Researcher: Two sequences first. The target is a DUF5340 domain-containing protein from Cyanobacteriota:
Target: MKKTNVKNTVPLPSPIHYELLLQLLERKTLSAIPPKNAEAREQVQTIIIMLRKALLLQKQFEESCAQGKIPTTHRWSLNELTYLPGFREHLLE
The binder is a 65-residue minibinder, and its starting sequence is our first template:
Starting binder: MDNDDEDQKRKRKRILREILEFLERILSELKRRASSSSSHDSSPFSELISIAEKMISIYKEMLSQ

Predicted starting complex, target first:
Amino acid sequence: MKKTNVKNTVPLPSPIHYELLLQLLERKTLSAIPPKNAEAREQVQTIIIMLRKALLLQKQFEESCAQGKIPTTHRWSLNELTYLPGFREHLLE
Amino acid sequence: MDNDDEDQKRKRKRILREILEFLERILSELKRRASSSSSHDSSPFSELISIAEKMISIYKEMLSQ
């Protein structure tokens, strides 16, 4: 059942989810770790690196889908898009 | 021709599995950090865990299709 023209869209997390996780980690979580806990700080930085690698992999997947003419969509409601301009600032509160 | 199409689908599926493996490792580390935190119920890690779990759920749905 090989179908190159399947009309089903491939759902993916929005890059905004990756950006939210990274911003929370970099701006709130690292700042909250006591300086004496270097191990916890290094582990959070490792998580940040892994998230950036995962985002790069998703971009590669999307590029492969585009080459194969497979449409993709970011799974989230359009109401969540209204968060972008001011959501980041309010999230920190 | 069939092999080329199958190779592309295989490659895409492998990419999704790698992403899922990264996210599951991240989730495990977040849960470990949350349990060692002094604030067990209102840890900032609980929001991170929730977001990571939702992302993992989306990738798992993709792989089951």
Where do the two meet?

Modeller: Two binder helices lie against a mostly helical target surface. On helix 1, binder I15, I19, F22 and I26 meet a greasy strip of target residues: I47, M50, L51, L57 and F61. Near one end of that helix, binder R12 sits by target F61, S64, C65 and I70; near the other, binder R33 sits by target A40. On helix 2, binder L48, I51 and M55 face target L21 and its neighbours, while binder I58, Y59 and M62 reach the target's V10 to P13 stretch. Everything here, poses and verdicts alike, is a structure prediction model's opinion of the interface and not a laboratory measurement.

Researcher: Start with helix 1. Binder E29 sits beside target I47. What does E29M do?

Modeller: E29M is predicted to stabilize the complex, so it joins the template. The glutamate touches I47 alone; the methionine touches both Q43 and I47, and neighbouring binder L30 now reaches I47 too. A likely reason is that an uncharged, oily side chain suits I47 better than a negative charge does.

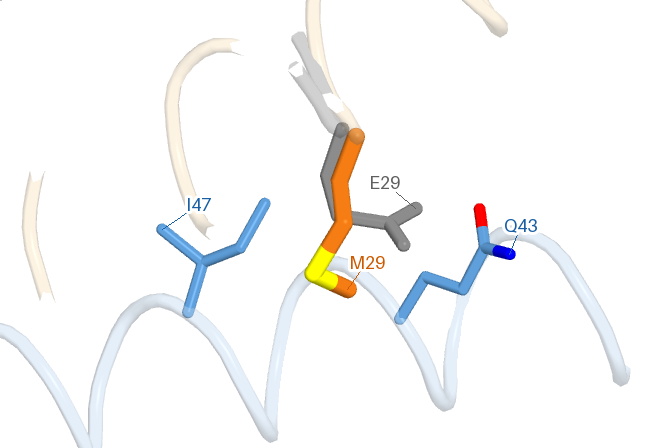
E29M on the binder, with the old side chain in gray, the new one in orange and target residues Q43 and I47 in blue. The close-ups each come from a single predicted structure, whose polar contacts are dashed; the text counts only contacts that most of the models share.

Researcher: With E29M in place, take binder R12, which touches F61, S64 and C65 and hydrogen-bonds to S64. What about R12M?

Modeller: That variant is predicted to destabilize the complex, and the template stays as it is. M12 keeps F61 and C65 and gains I70, but its hydrogen bond to S64 is gone, as is the one from binder Q8 to the same serine. Methionine can't replace arginine's polar contact, which may be the cost here.

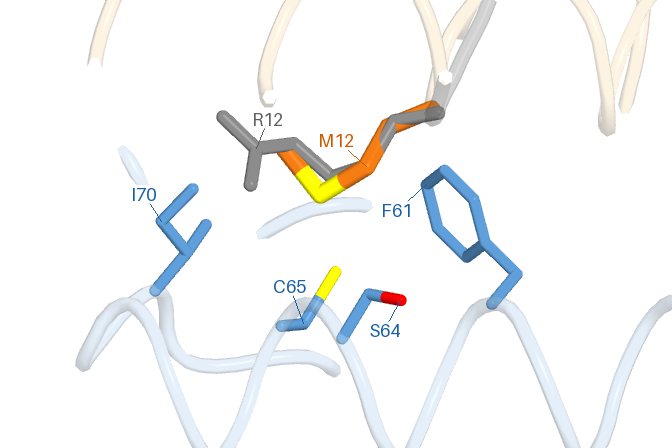
R12M on the binder, with target residues F61, S64, C65 and I70.

Researcher: Next, a double variant in the middle of helix 1: I15Y with I19V. In the template, I15 touches L57, Q60 and F61, and I19 touches L57 and Q58.

Modeller: The pair is predicted to destabilize the complex strongly, and it is dropped. Neither new side chain is placed reliably, so there are no new contacts to compare with the old ones. The two mutations arrive together, so the loss can't be assigned to either.

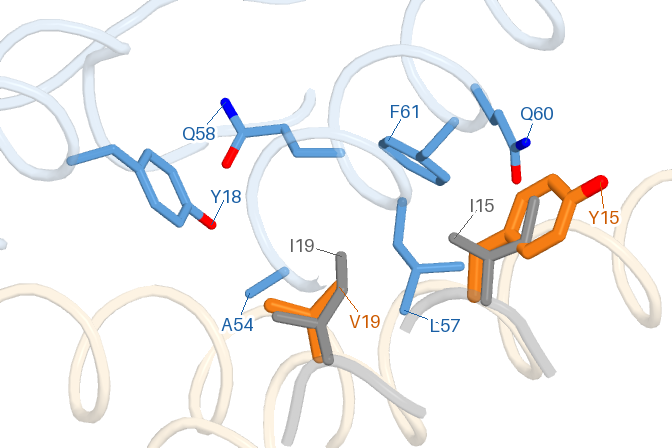
I15Y and I19V on the binder, with target residues Y18, A54, L57, Q58, Q60 and F61.

Researcher: Now one mutation on each helix: R33S and Y59I. R33 lies against A40. Y59 touches P13 and hydrogen-bonds to Y18 and Q58.

Modeller: Again the complex is predicted to be strongly destabilized, so the template is unchanged. The model is unsure where S33 and I59 sit. Isoleucine has no hydroxyl with which to keep tyrosine's hydrogen bonds, which may contribute, but R33S changes at the same time and its share is unknown.

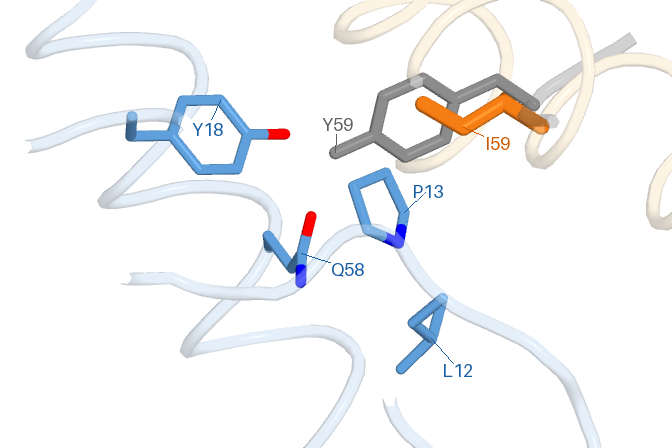
Y59I on the binder, with target residues L12, P13, Y18 and Q58.

Researcher: Then separate them. What does Y59K do alone?

Modeller: Y59K is predicted to destabilize the complex by a wide margin, and it isn't kept. The contact with P13 and the hydrogen bonds to Y18 and Q58 have no dependable replacement in the model. Lysine is polar but lacks an aromatic ring, so it probably can't do both of tyrosine's jobs.

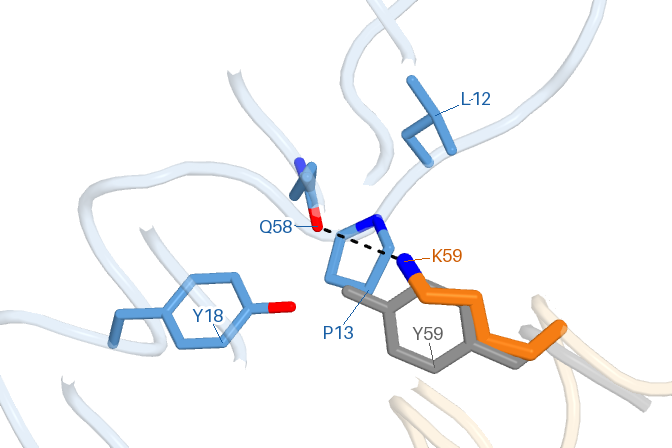
Y59K on the binder, with target residues L12, P13, Y18 and Q58.

Researcher: Back to helix 1, one residue past the methionine at 29. Binder L30 touches I47. How does L30K fare?

Modeller: This mutation is predicted to destabilize the complex, so L30 remains. The leucine's contact is with an oily isoleucine, and the lysine has no settled position there. A positive charge is probably a poor partner for I47.

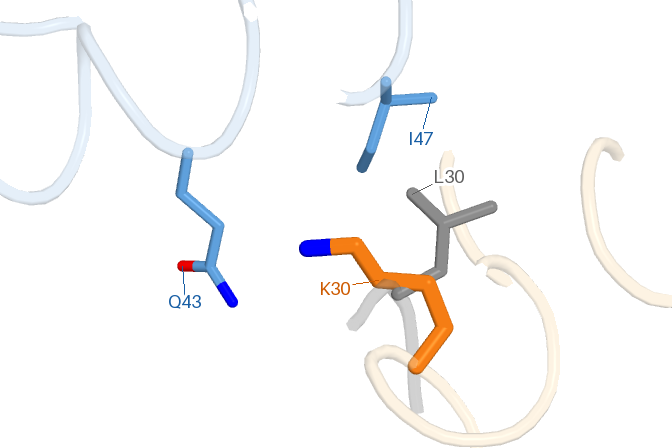
L30K on the binder, with target residues Q43 and I47.

Researcher: I15 comes up again, this time by itself, as I15N. The same target residues are in play: L57, Q60 and F61.

Modeller: I15N is predicted to destabilize the complex, and the template carries on without it. The asparagine's place in the interface is unclear to the model. Although Q60 is polar, L57 and F61 are not, so swapping an oily side chain for a polar one plausibly costs more than it returns.

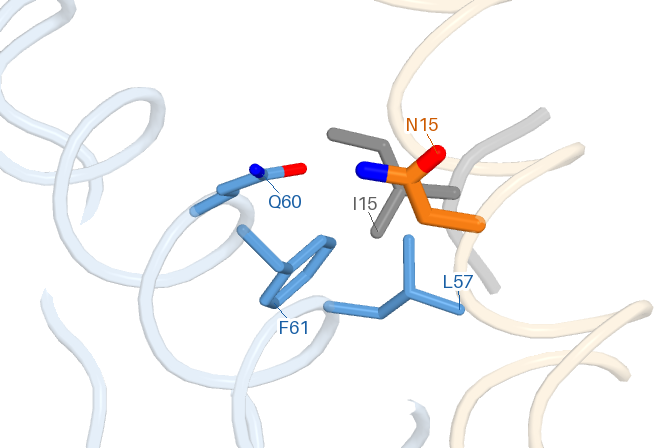
I15N on the binder, with target residues L57, Q60 and F61.

Researcher: What if both positions near that end of helix 1 change, as R12M with I15Y?

Modeller: The double variant is predicted to be strongly destabilizing, and it is set aside. Neither M12 nor Y15 has a trustworthy placement, so the template's contacts with L57, Q60, F61, S64 and C65 are all in doubt. R12M alone is already unfavorable in the predictions; how much I15Y adds can't be read cleanly from the pair.

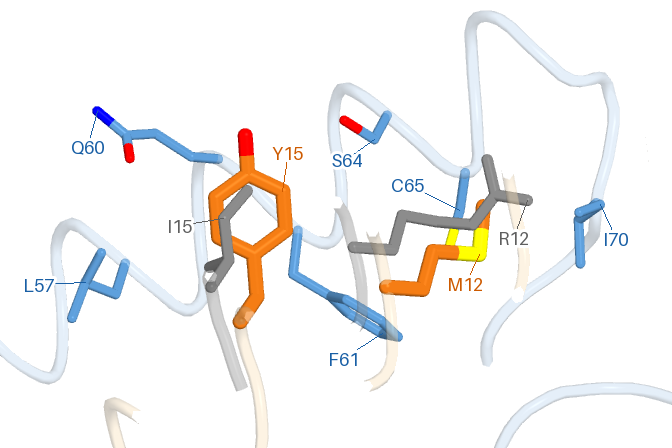
R12M and I15Y on the binder, with target residues L57, Q60, F61, S64, C65 and I70.

Researcher: Binder I26 sits among I47, M50 and L51. What does I26K do?

Modeller: It is predicted to destabilize the complex severely, and I26 stays. All three target neighbours are hydrophobic, and the model finds no reliable home for the lysine among them. Putting a charge into such an oily patch is the likely problem.

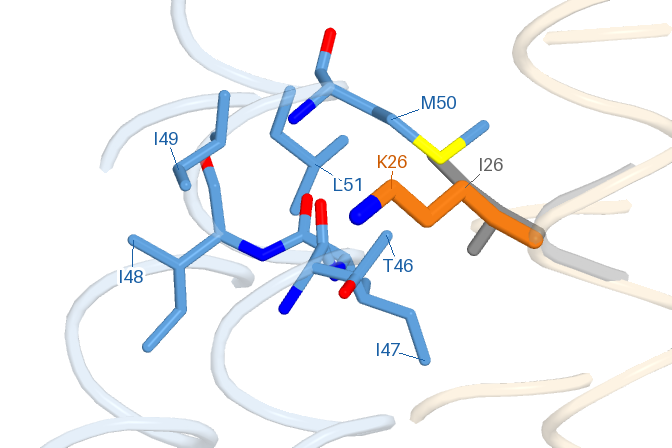
I26K on the binder, laid onto the earlier design's pose, with target residues T46, I47, I48, I49, M50 and L51.

Researcher: Return to helix 2 and Y59, now with a small hydrophobic replacement: Y59V.

Modeller: Y59V is predicted to destabilize the complex, and the tyrosine is retained. Valine might still suit P13, but it can't form side-chain hydrogen bonds to Y18 or Q58. Its own position is uncertain in the model, so that loss is an inference from the chemistry.

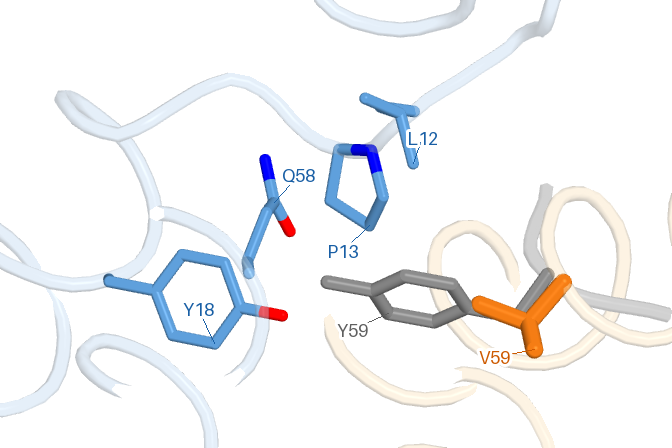
Y59V on the binder, with target residues L12, P13, Y18 and Q58.

Researcher: And Y59W, which keeps an aromatic side chain?

Modeller: Y59W is predicted to destabilize the complex too, so the template doesn't move. Tryptophan is aromatic, but it is bulkier than tyrosine and has no hydroxyl, and the model can't settle its pose. An aromatic ring alone does not seem to be enough here.

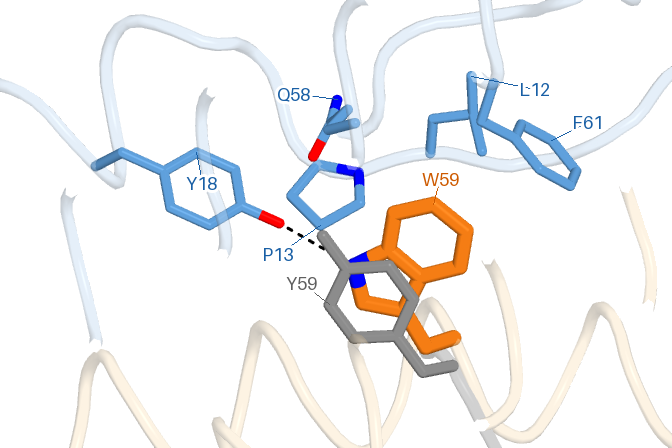
Y59W on the binder, with target residues L12, P13, Y18, Q58 and F61.

Researcher: Further along helix 2, binder M62 touches V10 and P11. What happens when it is trimmed, as M62A?

Modeller: M62A is predicted to stabilize the complex greatly, and it enters the template alongside E29M. Locally the contacts shrink: A62 keeps P11 and loses V10. Elsewhere, binder R12 reaches I70, M29 reaches T46 and K54 forms a salt bridge with E80, while Q8 loses its hydrogen bond to S64. The smaller side chain may let the helices settle differently, but these contacts don't fully explain so large an effect.

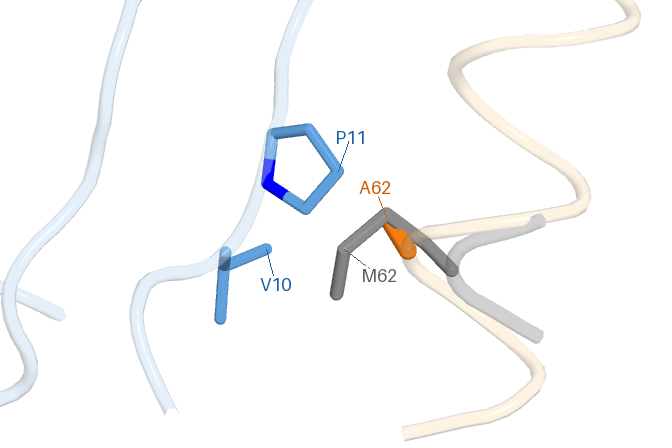
M62A on the binder, with target residues V10 and P11.

Researcher: On this new template, consider R12L with F22Y. R12 now touches F61, S64, C65 and I70 and hydrogen-bonds to S64; F22 touches M50, K53 and L57.

Modeller: This variant is predicted to leave stability about unchanged, so the template stands. L12 keeps only F61 and C65, whereas Y22 keeps all of F22's contacts and adds A54. A loss at one position could be offset by a gain at the other, but the pair alone can't show that.

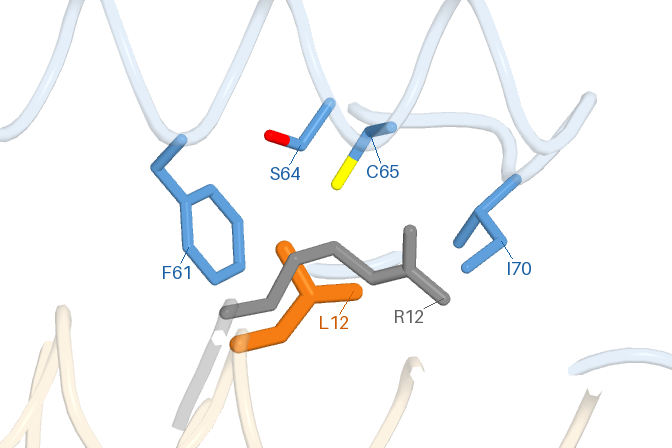
R12L on the binder, with target residues F61, S64, C65 and I70.

Researcher: F22Y also appears with a different partner, M1S, at the binder's loose first residue.

Modeller: Together they are predicted to stabilize the complex, and both join the template. Residue 1 has no steady target contact before or after the change. Y22 again holds M50, K53 and L57 and adds A54. Tyrosine keeps the aromatic ring and brings a polar hydroxyl, which may suit a site that mixes oily residues with a lysine. Still, F22Y is never tested alone, so its credit is provisional.

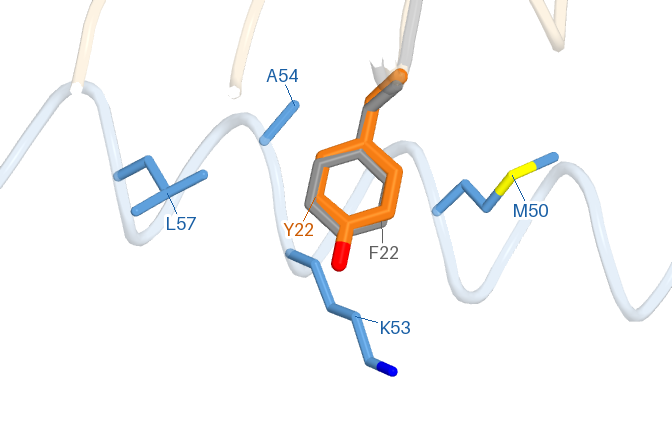
F22Y on the binder, with target residues M50, K53, A54 and L57.

Researcher: I15Y returns on the updated template, paired with P44F on helix 2. P44 has no steady target contact.

Modeller: The pair is predicted to make no real difference, so neither mutation is carried forward. Y15 holds the same L57, Q60 and F61 as I15 did, F44 picks up L24, and binder Y59 gains a contact with Y18. Tyrosine at 15 can evidently be accommodated in this setting, so its size alone doesn't account for the earlier failures.

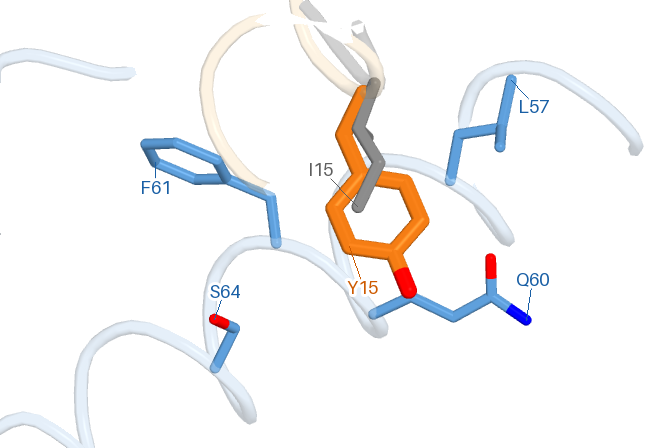
I15Y on the binder, with target residues L57, Q60, F61 and S64.

Researcher: What about K54D? The lysine touches S77 and makes the salt bridge with E80.

Modeller: K54D is predicted to be neutral, and K54 is kept. The aspartate gives up the salt bridge, since it carries the same negative charge as E80, but it hydrogen-bonds to S77. That exchange may be roughly even, and the salt bridge doesn't look essential.

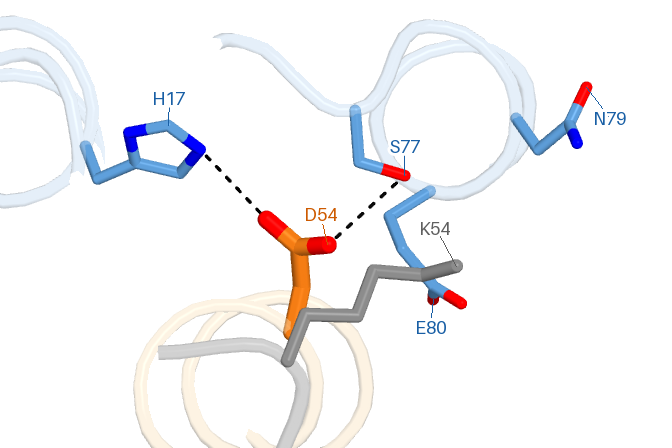
K54D on the binder, with target residues H17, S77, N79 and E80.

Researcher: And K54D combined with R33L, where R33 touches A40?

Modeller: Stability is again predicted to be about the same, and the template is kept. L33 holds A40 and adds Q43, while D54 still touches S77, this time without the hydrogen bond. With K54D neutral by itself, R33L appears to bring little net change here.

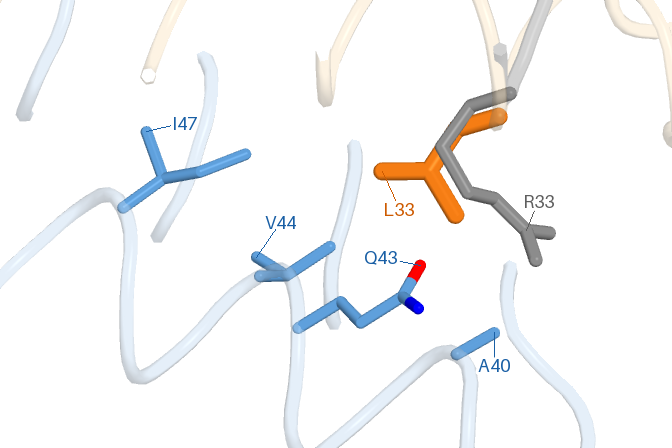
R33L on the binder, with target residues A40, Q43, V44 and I47.

Researcher: So which design comes out on top?

Modeller: The template carrying M1S, F22Y, E29M and M62A. It is predicted to be far more stable in complex than the starting design, and the model is confident of its interface.
Final binder: SDNDDEDQKRKRKRILREILEYLERILSMLKRRASSSSSHDSSPFSELISIAEKMISIYKEALSQ

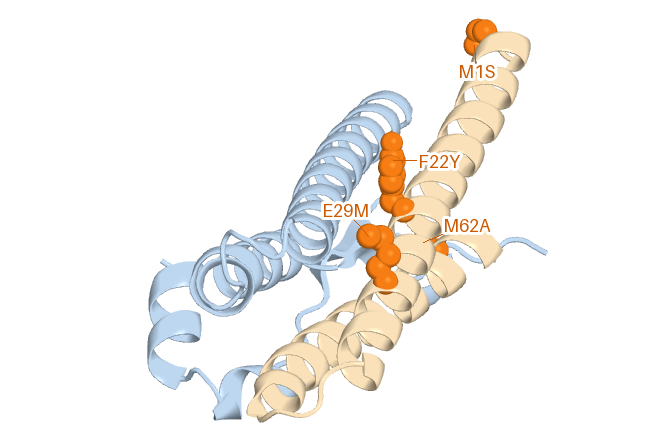
The whole final complex, with the target in pale blue, the binder in pale orange and the side chains that differ from the start as orange spheres.

Researcher: What does this target want from a binder?

Modeller: Along helix 1, the predictions favor hydrophobic side chains facing the target's oily strip: I26 against I47, M50 and L51, L30 against I47, and methionine rather than glutamate at 29. Lysine at 26 or 30 is best avoided. At 15, isoleucine is the safe choice: asparagine is unfavorable, and tyrosine fails in two pairs but is tolerated in a third. At 22, an aromatic residue fits, with tyrosine tentatively ahead of phenylalanine.

Position 12 favors arginine, which can touch F61 and hydrogen-bond to S64. Methionine there is unfavorable alone, though leucine is neutral when paired with F22Y.

On helix 2, Y59 is the clearest residue to keep. Lysine, valine and tryptophan each do worse alone, which fits a need for both a ring near P13 and hydrogen bonds to Y18 and Q58. At 62, small alanine is strongly favored over methionine beside P11, for reasons the contacts only partly reveal. Position 54 is forgiving, taking lysine or aspartate near S77. Position 33 accepts leucine near A40, at least alongside K54D, while serine there remains unresolved because it was only seen with Y59I.